# Side-chain replacements in a nanobody against a thioredoxin-like fold protein

The starting design was a 117-residue nanobody (VHH), modelled against a largely helical surface of a thioredoxin-like fold domain-containing protein from Desulfarculaceae. All structures and outcomes here were computed, not measured.

Target sequence: MKDVRQIKVNGHQVGIRGLDRVLEELAPAYAPEREEELAAQLMERLRHENYIPDSARQAYAQALRDQLRRAVGLEPLSASSGGLSIQVACGGCAGGDQLLQAVYDALSRLGLSGEVERVSDALEIAALGLRGTPALVVNGEVKAVGSIPSAGQIDDWLGRAAEVKPSKH

Starting binder: QVQLQESGGGLVEAGGSLRLSCLGSGLKSYIPLMGWFRQAPGKEREFVASIRRVSGKTNYADSVKGRFTISRDNAKNTVYLQMSSLKPEDTAVYYCAGIYGRSRSVWGQGTQVTVSS

A model of the two together, with the target as the first chain:
């Protein structure tokens, strides 16, 4: 659903309801000296809609702080372990949710973790250089445009990307 | 609230140059991605160029690649589009756009660029 976003928390993919909504509310007020405060507000607001176990509180806090930083155009503090950056682009097309689920299924099958982002705004889609949607981009490289690739293709692309050292451009 | 204001449009002869500016107000907001679109009469709005705040990574439509250059002054929250080797088909209203937050876009009112043959 549009209101649930999958992120990596302590090696596990976790669905967070309301993440994008709360980030939109907090990001305009961002300043470097307010980052810790805003991250704490993000956690507190999300706890009303999500189950956050006490045993994983610190891991959630780190993951959510990294999401705040990404929302304001900064690098995550915990640099992506494994190096996978996955974007699913869909400006309201029917296949976006299906492709997003196929990516999560592939990560589970391969035992991999990564940053997964849904890209839906017209400017963001255009900024990726895409000529159609749905589209899959792995570590900045366009893998599929205009159709949903097979599970085997997704496994191959993600598996190979995870074997390559992370590149920061 | 975040607002965008374009300037620099006008009339120019084919082969000429023009520089567009887009000033963002609401300066406590970070705008991770800014860019330009254009719309000619009777046509759909099309992407022209984009630039990311942190990496500075740019992207261009094929029709303008090599002729247009997008740049950004993050301290002033301003984006520029340097247009060179202008052609009559570049005639359009040029819109500045930005993304703030995860999915919230903002658009300027547009500035007219007219290229005479």
């Amino acid at each position: 659903m549009k209101d649930v976003r999958q992120i990596k928390v302590n090696g596990h993919q976790v669905g967070i309801r309301g993440l994008d909504r709360v980030l939109e509310e907090l990001a305009p007020a961002y300043a470097p000296e307010r980052e810790e405060e805003l991250a704490a507000q993000l956690m507190e607001r999300l706890r009303h809609e999500n189950y956050i176990p006490d045993s994983a509180r610190q891991a959630y806090a780190q993951a959510l702080r990294d999401q705040l930083r990404r929302a304001v155009g900064l690098e995550p503090l915990s640099a992506s372990s494994g190096g996978l950056s996955i974007q699913v682009a869909c400006g309201g097309c029917a296949g976006g949710d299906q492709l997003l689920q196929a990516v999560y299924d592939a990560l589970s099958r391969l035992g991999l973790s990564g940053e997964v982002e849904r890209v839906s705004d017209a400017l963001e889609i255009a900024a990726l250089g895409l000529r159609g949607t749905p589209a899959l981009v792995v570590n900045g490289e366009v893998k599929a445009v205009g159709s949903i690739p097979s599970a085997g293709q997704i496994d191959d692309w993600l598996g190979r990307a995870a074997e390559v050292k992370p590149s920061k451009h | 609230q975040v607002q965008l204001q374009e300037s620099g449009g006008g009339l120019v002869e084919a082969g000429g140059s023009l520089r567009l500016s887009c000033l963002g107000s609401g300066l406590k907001s970070y705008i991770p991605l800014m860019g330009w679109f254009r719309q000619a009469p009777g046509k759909e709005r099309e992407f022209v160029a984009s630039i990311r705040r942190v990496s500075g990574k740019t992207n261009y439509a094929d029709s303008v690649k090599g002729r247009f250059t997008i740049s950004r002054d993050n301290a002033k929250n301003t984006v520029y589009l340097q247009m060179s080797s202008l052609k009559p088909e570049d005639t359009a209203v040029y819109y500045c756009a930005g993304i703030y937050g995860r999915s919230r876009s903002v658009w300027g009112q547009g500035t007219q660029v007219t290229v005479s043959s």

Numbering is sequential along each chain, not by an antibody scheme. In CDR1, binder Tyr30 and Pro32 met the patch around target Val72. Binder Leu33, Phe37, Phe47 and Ile99 covered the target helix running from Ala122 to Leu128. In CDR3, binder Arg102 and Arg104 formed salt bridges with target Glu117 and Glu24, respectively.

(1) Y30F removed the hydroxyl from a CDR1 tyrosine that lay against target Tyr30 and Val72. The model suggested that it left affinity higher than before, and this design became the running best. Binder Phe30 contacted target Ala27, Pro28 and Val72, a nonpolar patch that probably suited a ring without a polar tip.

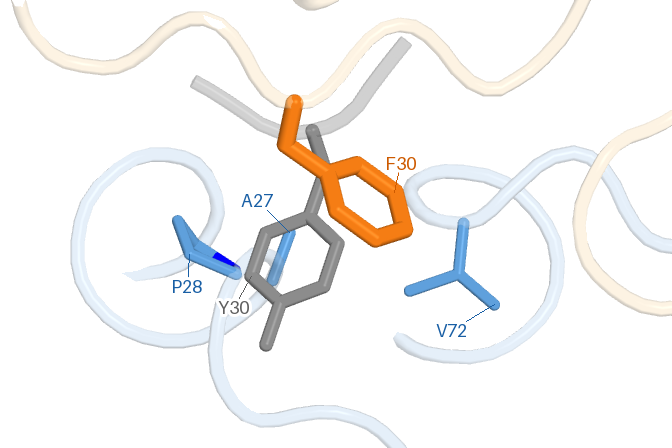
Y30F near target Ala27, Pro28 and Val72, with the old binder laid onto the new pose (old side chain gray, new orange, target residues blue). In every panel, a dashed line is a polar contact in that particular model; the text follows the consensus of the predictions, so the two can differ.

(2) R52T shortened a CDR2 arginine that only grazed target Gly73, Ala127 and Leu128. It was a large predicted loss for binding. No reliable pose emerged, and the arginine's sparse contacts did not explain why.

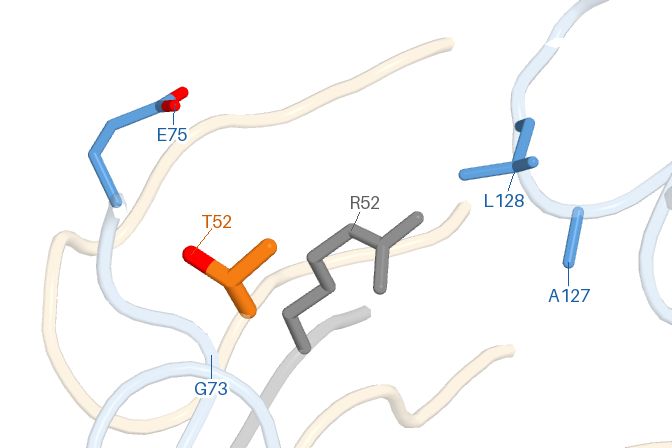
R52T with target Gly73, Glu75, Ala127 and Leu128.

(3) S50Y enlarged a CDR2 serine in marginal contact with target Leu123 and Ala127. The variant was predicted to be a weaker binder than the running best. The tyrosine lay against target Ala126 and Ala127 and hydrogen-bonded to the Ala127 backbone, while binder Ser105 gained a bond to target Asp121. However, binder Asn59 lost its own bond to that backbone, and binder Leu33 left target Glu124. The ring may have displaced more useful interactions than it supplied.

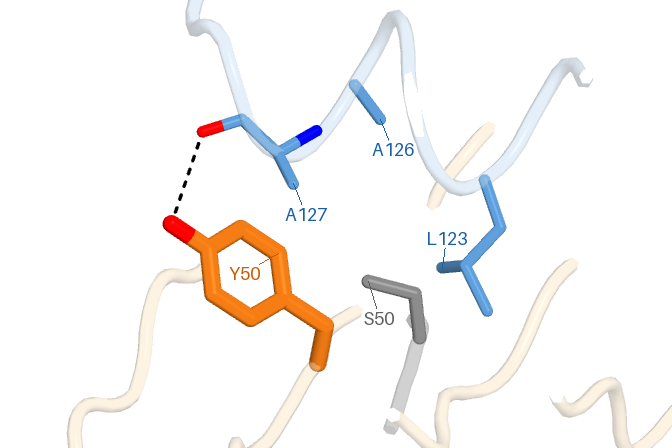
S50Y with target Leu123, Ala126 and Ala127.

(4) F30R/S103R put arginines in place of the ring on target Ala27, Pro28 and Val72 and a CDR3 serine that brushed target Glu124. The pair yielded a far looser binder in the model, with no dependable pose. A charge on the nonpolar patch was a plausible cause, although the replacements were not separated.

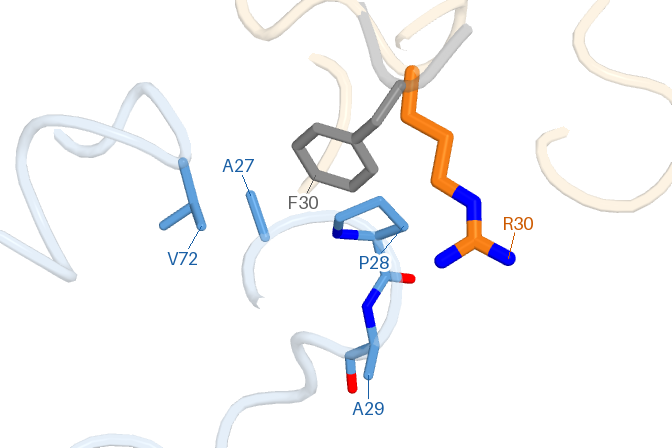
F30R near target Ala27, Pro28, Ala29 and Val72, with the variant laid onto the earlier design's pose.

(5) G35L added a side chain where the binder's glycine scarcely reached target Leu123. The model suggested that it left affinity much lower than before. The binder could not be placed with confidence, perhaps because leucine crowded the face that received the target helix.

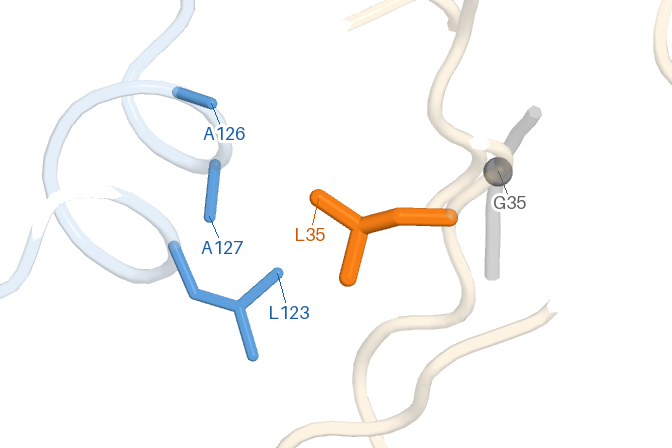
G35L with target Leu123, Ala126 and Ala127.

(6) F30L exchanged the ring on target Ala27, Pro28 and Val72 for a smaller, branched side chain. It was a large computed loss for binding. Leucine retained only target Ala27, and the pose shifted. Binder Leu33 moved from target Leu123 and Glu124 to Leu128, and binder Phe37 lost target Ala122, although binder Phe47 and Ser50 gained contact with target Ala127. Hydrophobicity alone was apparently insufficient to hold CDR1 in place.

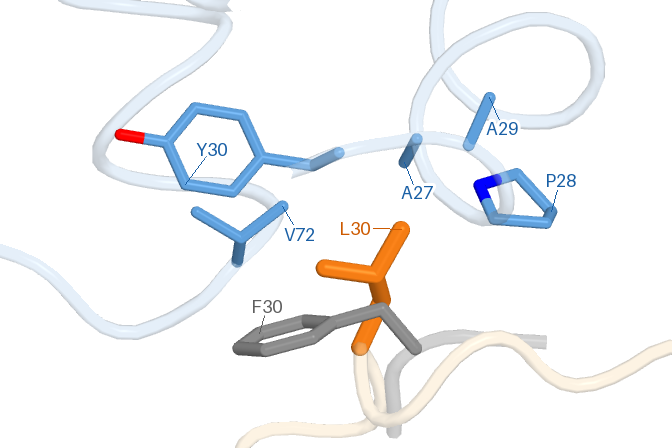
F30L near target Ala27, Pro28, Ala29, Tyr30 and Val72, with the old binder laid onto the new pose.

(7) P32S/L33Y changed a CDR1 proline resting on target Val72 and Gly73 and the adjacent leucine on target Leu123, Glu124 and Ala127. The variant was predicted to bind far more weakly than the running best and had no credible pose. A more flexible loop or excess bulk against the helix could have been responsible.

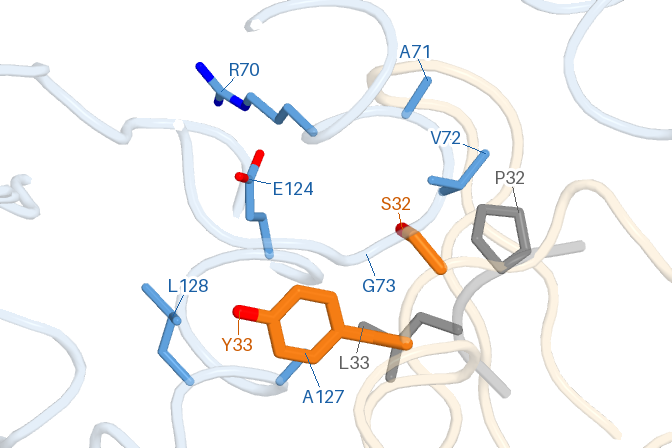
P32S/L33Y with target Arg70, Ala71, Val72, Gly73, Glu124, Ala127 and Leu128.

(8) R52N/S103R replaced the arginine skimming target Gly73, Ala127 and Leu128 and the serine at the edge of target Glu124. Together they yielded a looser predicted binder. Binder Asn52 hydrogen-bonded to the target Gly73 backbone, and binder Arg103 formed salt bridges with target Glu117 and Glu124. These gains did not explain the decline, which may have reflected the removal of binder Arg52.

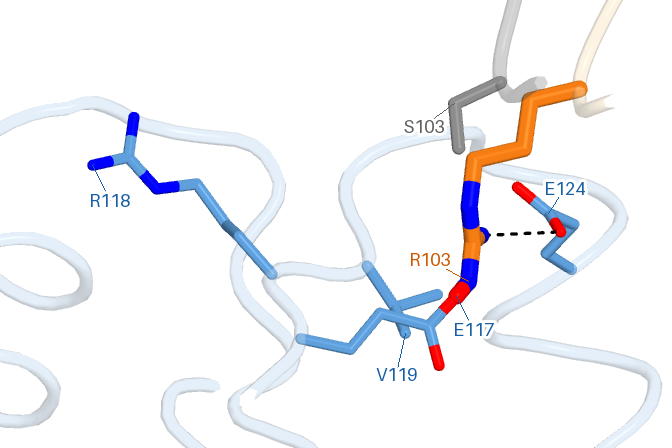
S103R with target Glu117, Arg118, Val119 and Glu124.

(9) F30W enlarged the ring that covered target Ala27, Pro28 and Val72. The model suggested that it left affinity far lower than before. Tryptophan kept target Ala27 and Pro28, but the pose moved, and both it and binder Pro32 lacked contact with target Val72. The indole was probably too large to seat as phenylalanine had.

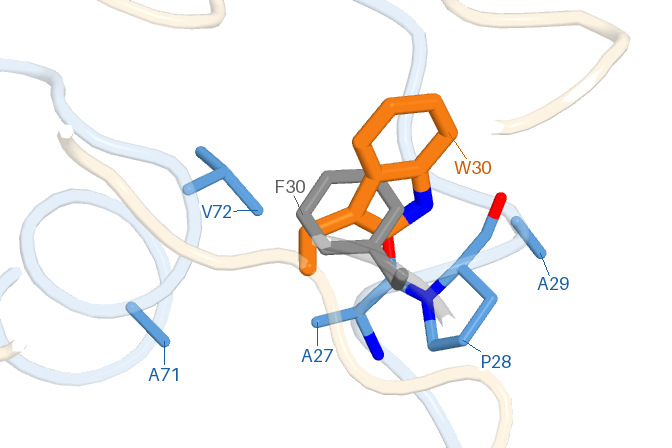
F30W with target Ala27, Pro28, Ala29, Ala71 and Val72.

(10) G35V/S105F added nonpolar bulk at binder positions that lightly touched target Leu123 and Asp121, respectively. The pair was a predicted loss for binding. The valine met target Ala127, and the phenylalanine lay across target Asp121, Leu123 and Glu124. The pose shifted, bringing binder Phe47 and Ser50 onto target Ala127, while binder Leu33 lost target Leu123 and Glu124 and binder Phe37 lost target Ala122. The added bulk seemed to push the helix out of its earlier seat.

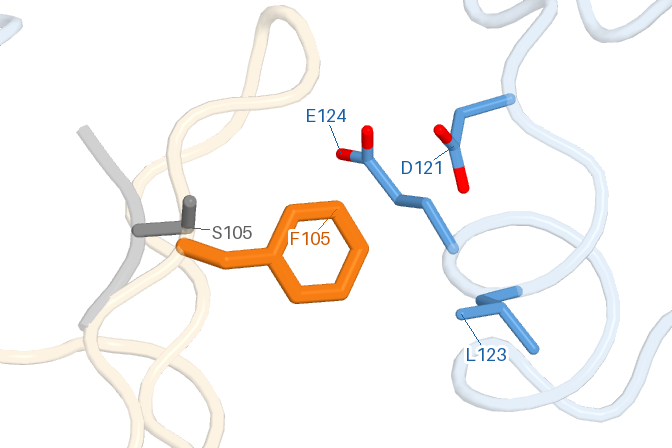
S105F near target Asp121, Leu123 and Glu124, with the old binder laid onto the new pose.

(11) S105D replaced the CDR3 serine that just reached target Asp121. The variant was modelled as a much weaker binder than the running best. No trustworthy pose was found; repulsion between the neighbouring carboxylates was a likely reason.

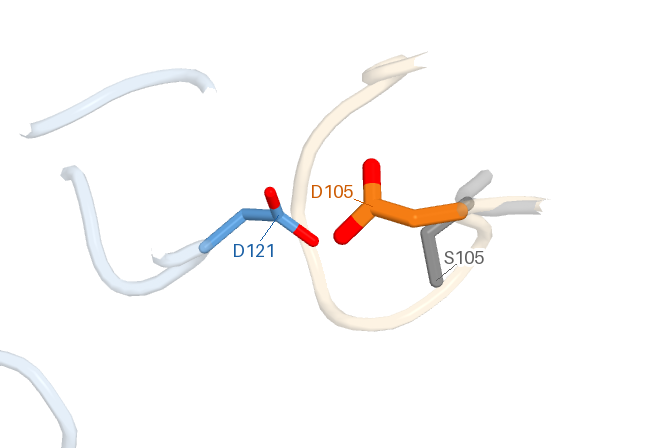
S105D near target Asp121, with the variant laid onto the earlier design's pose.

(12) S50K/N59S altered the CDR2 serine close to target Leu123 and Ala127 and the asparagine hydrogen-bonded to the Ala127 backbone. It yielded a far looser predicted binder, without a well-defined pose. Lysine may have fitted poorly against the nonpolar helix face, or serine may have been too short to keep the bond.

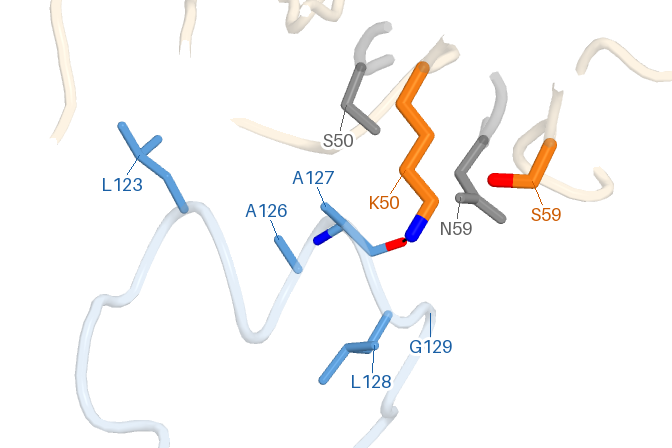
S50K/N59S with target Leu123, Ala126, Ala127, Leu128 and Gly129.

(13) P32Y replaced the CDR1 proline on target Val72 and Gly73. The model suggested that it left affinity higher than before, and it joined Y30F in the running best. Tyrosine kept the proline's contacts and added a hydrogen bond to target Glu124. Binder Ser103 and Ser105 gained hydrogen bonds to target Glu124 and Asp121, respectively, and binder Phe30 reached target Tyr30, although binder Val54 lost target Val72. The tyrosine probably helped by bridging the nonpolar patch and the helix.

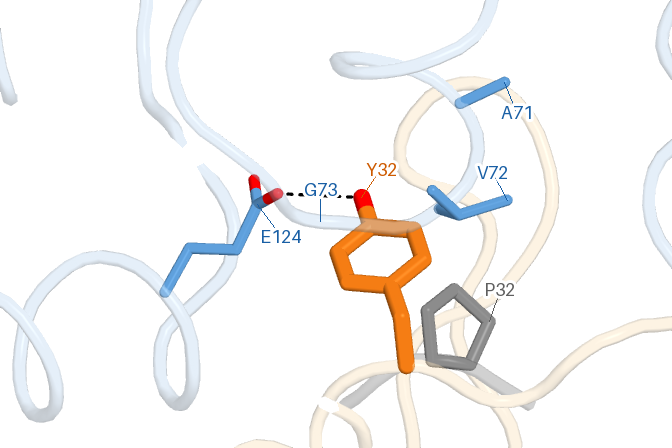
P32Y with target Ala71, Val72, Gly73 and Glu124.

(14) F30M/G35L changed the ring now on target Ala27, Pro28, Tyr30 and Val72 and the glycine beside target Leu123. It was a large predicted loss for binding, and the pose was unresolved. G35L alone had done similar harm in an earlier background, so the effect of methionine remained unknown.

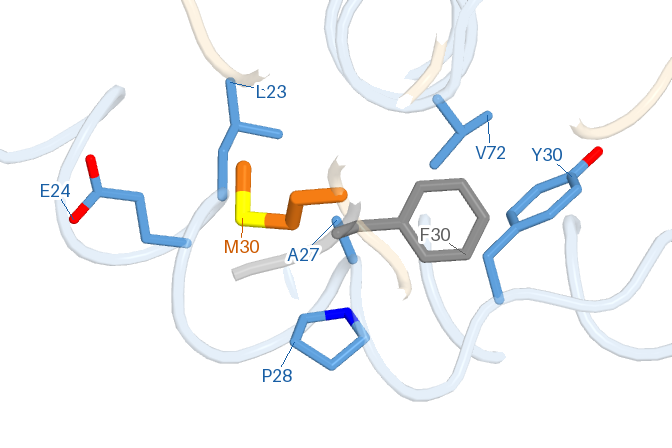
F30M with target Leu23, Glu24, Ala27, Pro28, Tyr30 and Val72.

(15) R52L substituted a nonpolar side chain for the arginine in faint contact with target Gly73 and Ala127. The variant was predicted to be a far weaker binder than the running best. Leucine only grazed target Gly73, and binder Phe30 lost target Tyr30. These small changes hardly accounted for the result, suggesting an indirect structural or electrostatic role for the arginine.

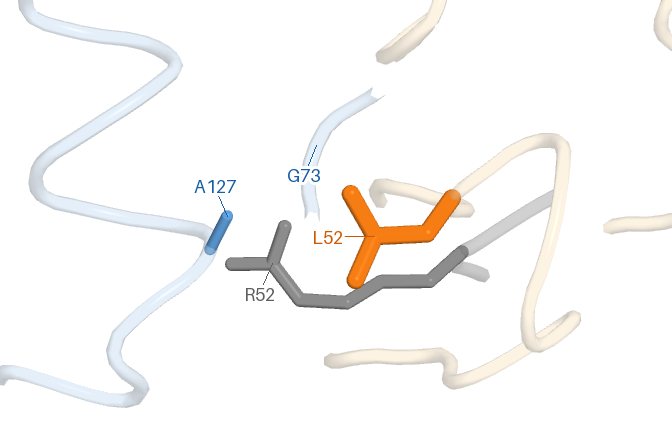
R52L with target Gly73 and Ala127.

(16) I99V/R104E trimmed a CDR3 isoleucine on target Asp121, Leu123 and Glu124 and reversed the charge of an arginine that by then had no stable target contact. The pair yielded a tighter predicted binder and was carried forward. Valine kept target Leu123 and Glu124, the glutamate found no lasting partner, and binder Phe47 gained target Leu123. The smaller side chain may have let the helix settle against the framework, but neither replacement was tested alone.

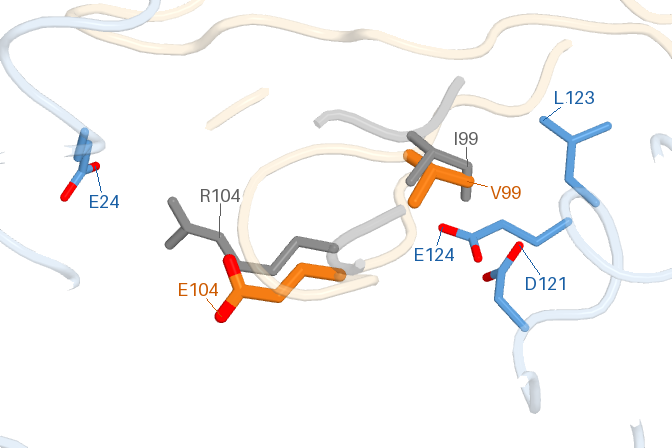
I99V/R104E with target Glu24, Asp121, Leu123 and Glu124.

The best design overall was Y30F/P32Y/I99V/R104E. It was predicted to bind far better than the starting design, with moderate confidence in the modelled interface.

Final binder: QVQLQESGGGLVEAGGSLRLSCLGSGLKSFIYLMGWFRQAPGKEREFVASIRRVSGKTNYADSVKGRFTISRDNAKNTVYLQMSSLKPEDTAVYYCAGVYGRSESVWGQGTQVTVSS

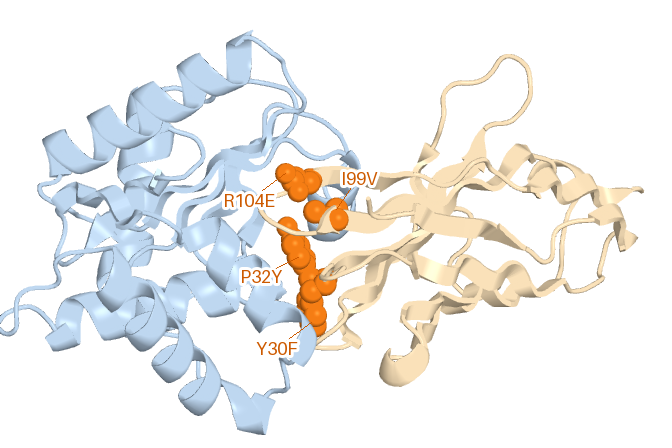
The final complex, with the target pale blue, the binder pale orange and side chains that differ from the start as orange spheres.

The predictions favored a binder that held both the nonpolar patch around target Val72 and the helix around target Leu123. On the patch, binder position 30 did best with phenylalanine, ahead of tyrosine and far ahead of leucine or tryptophan, while tyrosine at binder position 32 linked the patch to target Glu124. Nonpolar binder Leu33, Phe37, Phe47 and Val99 covered the helix. Around this core, binder Ser103 and Ser105 hydrogen-bonded to target carboxylates, and binder Asp62 and Arg102 formed salt bridges with target Arg131 and Asp20, respectively.

The predictions also favored retaining binder Arg52 despite its sparse contacts, keeping binder positions 35 and 50 small, and avoiding a negative charge at binder position 105. Designs that gained contacts while pulling binder Leu33 away from target Leu123 or Glu124 were disfavored.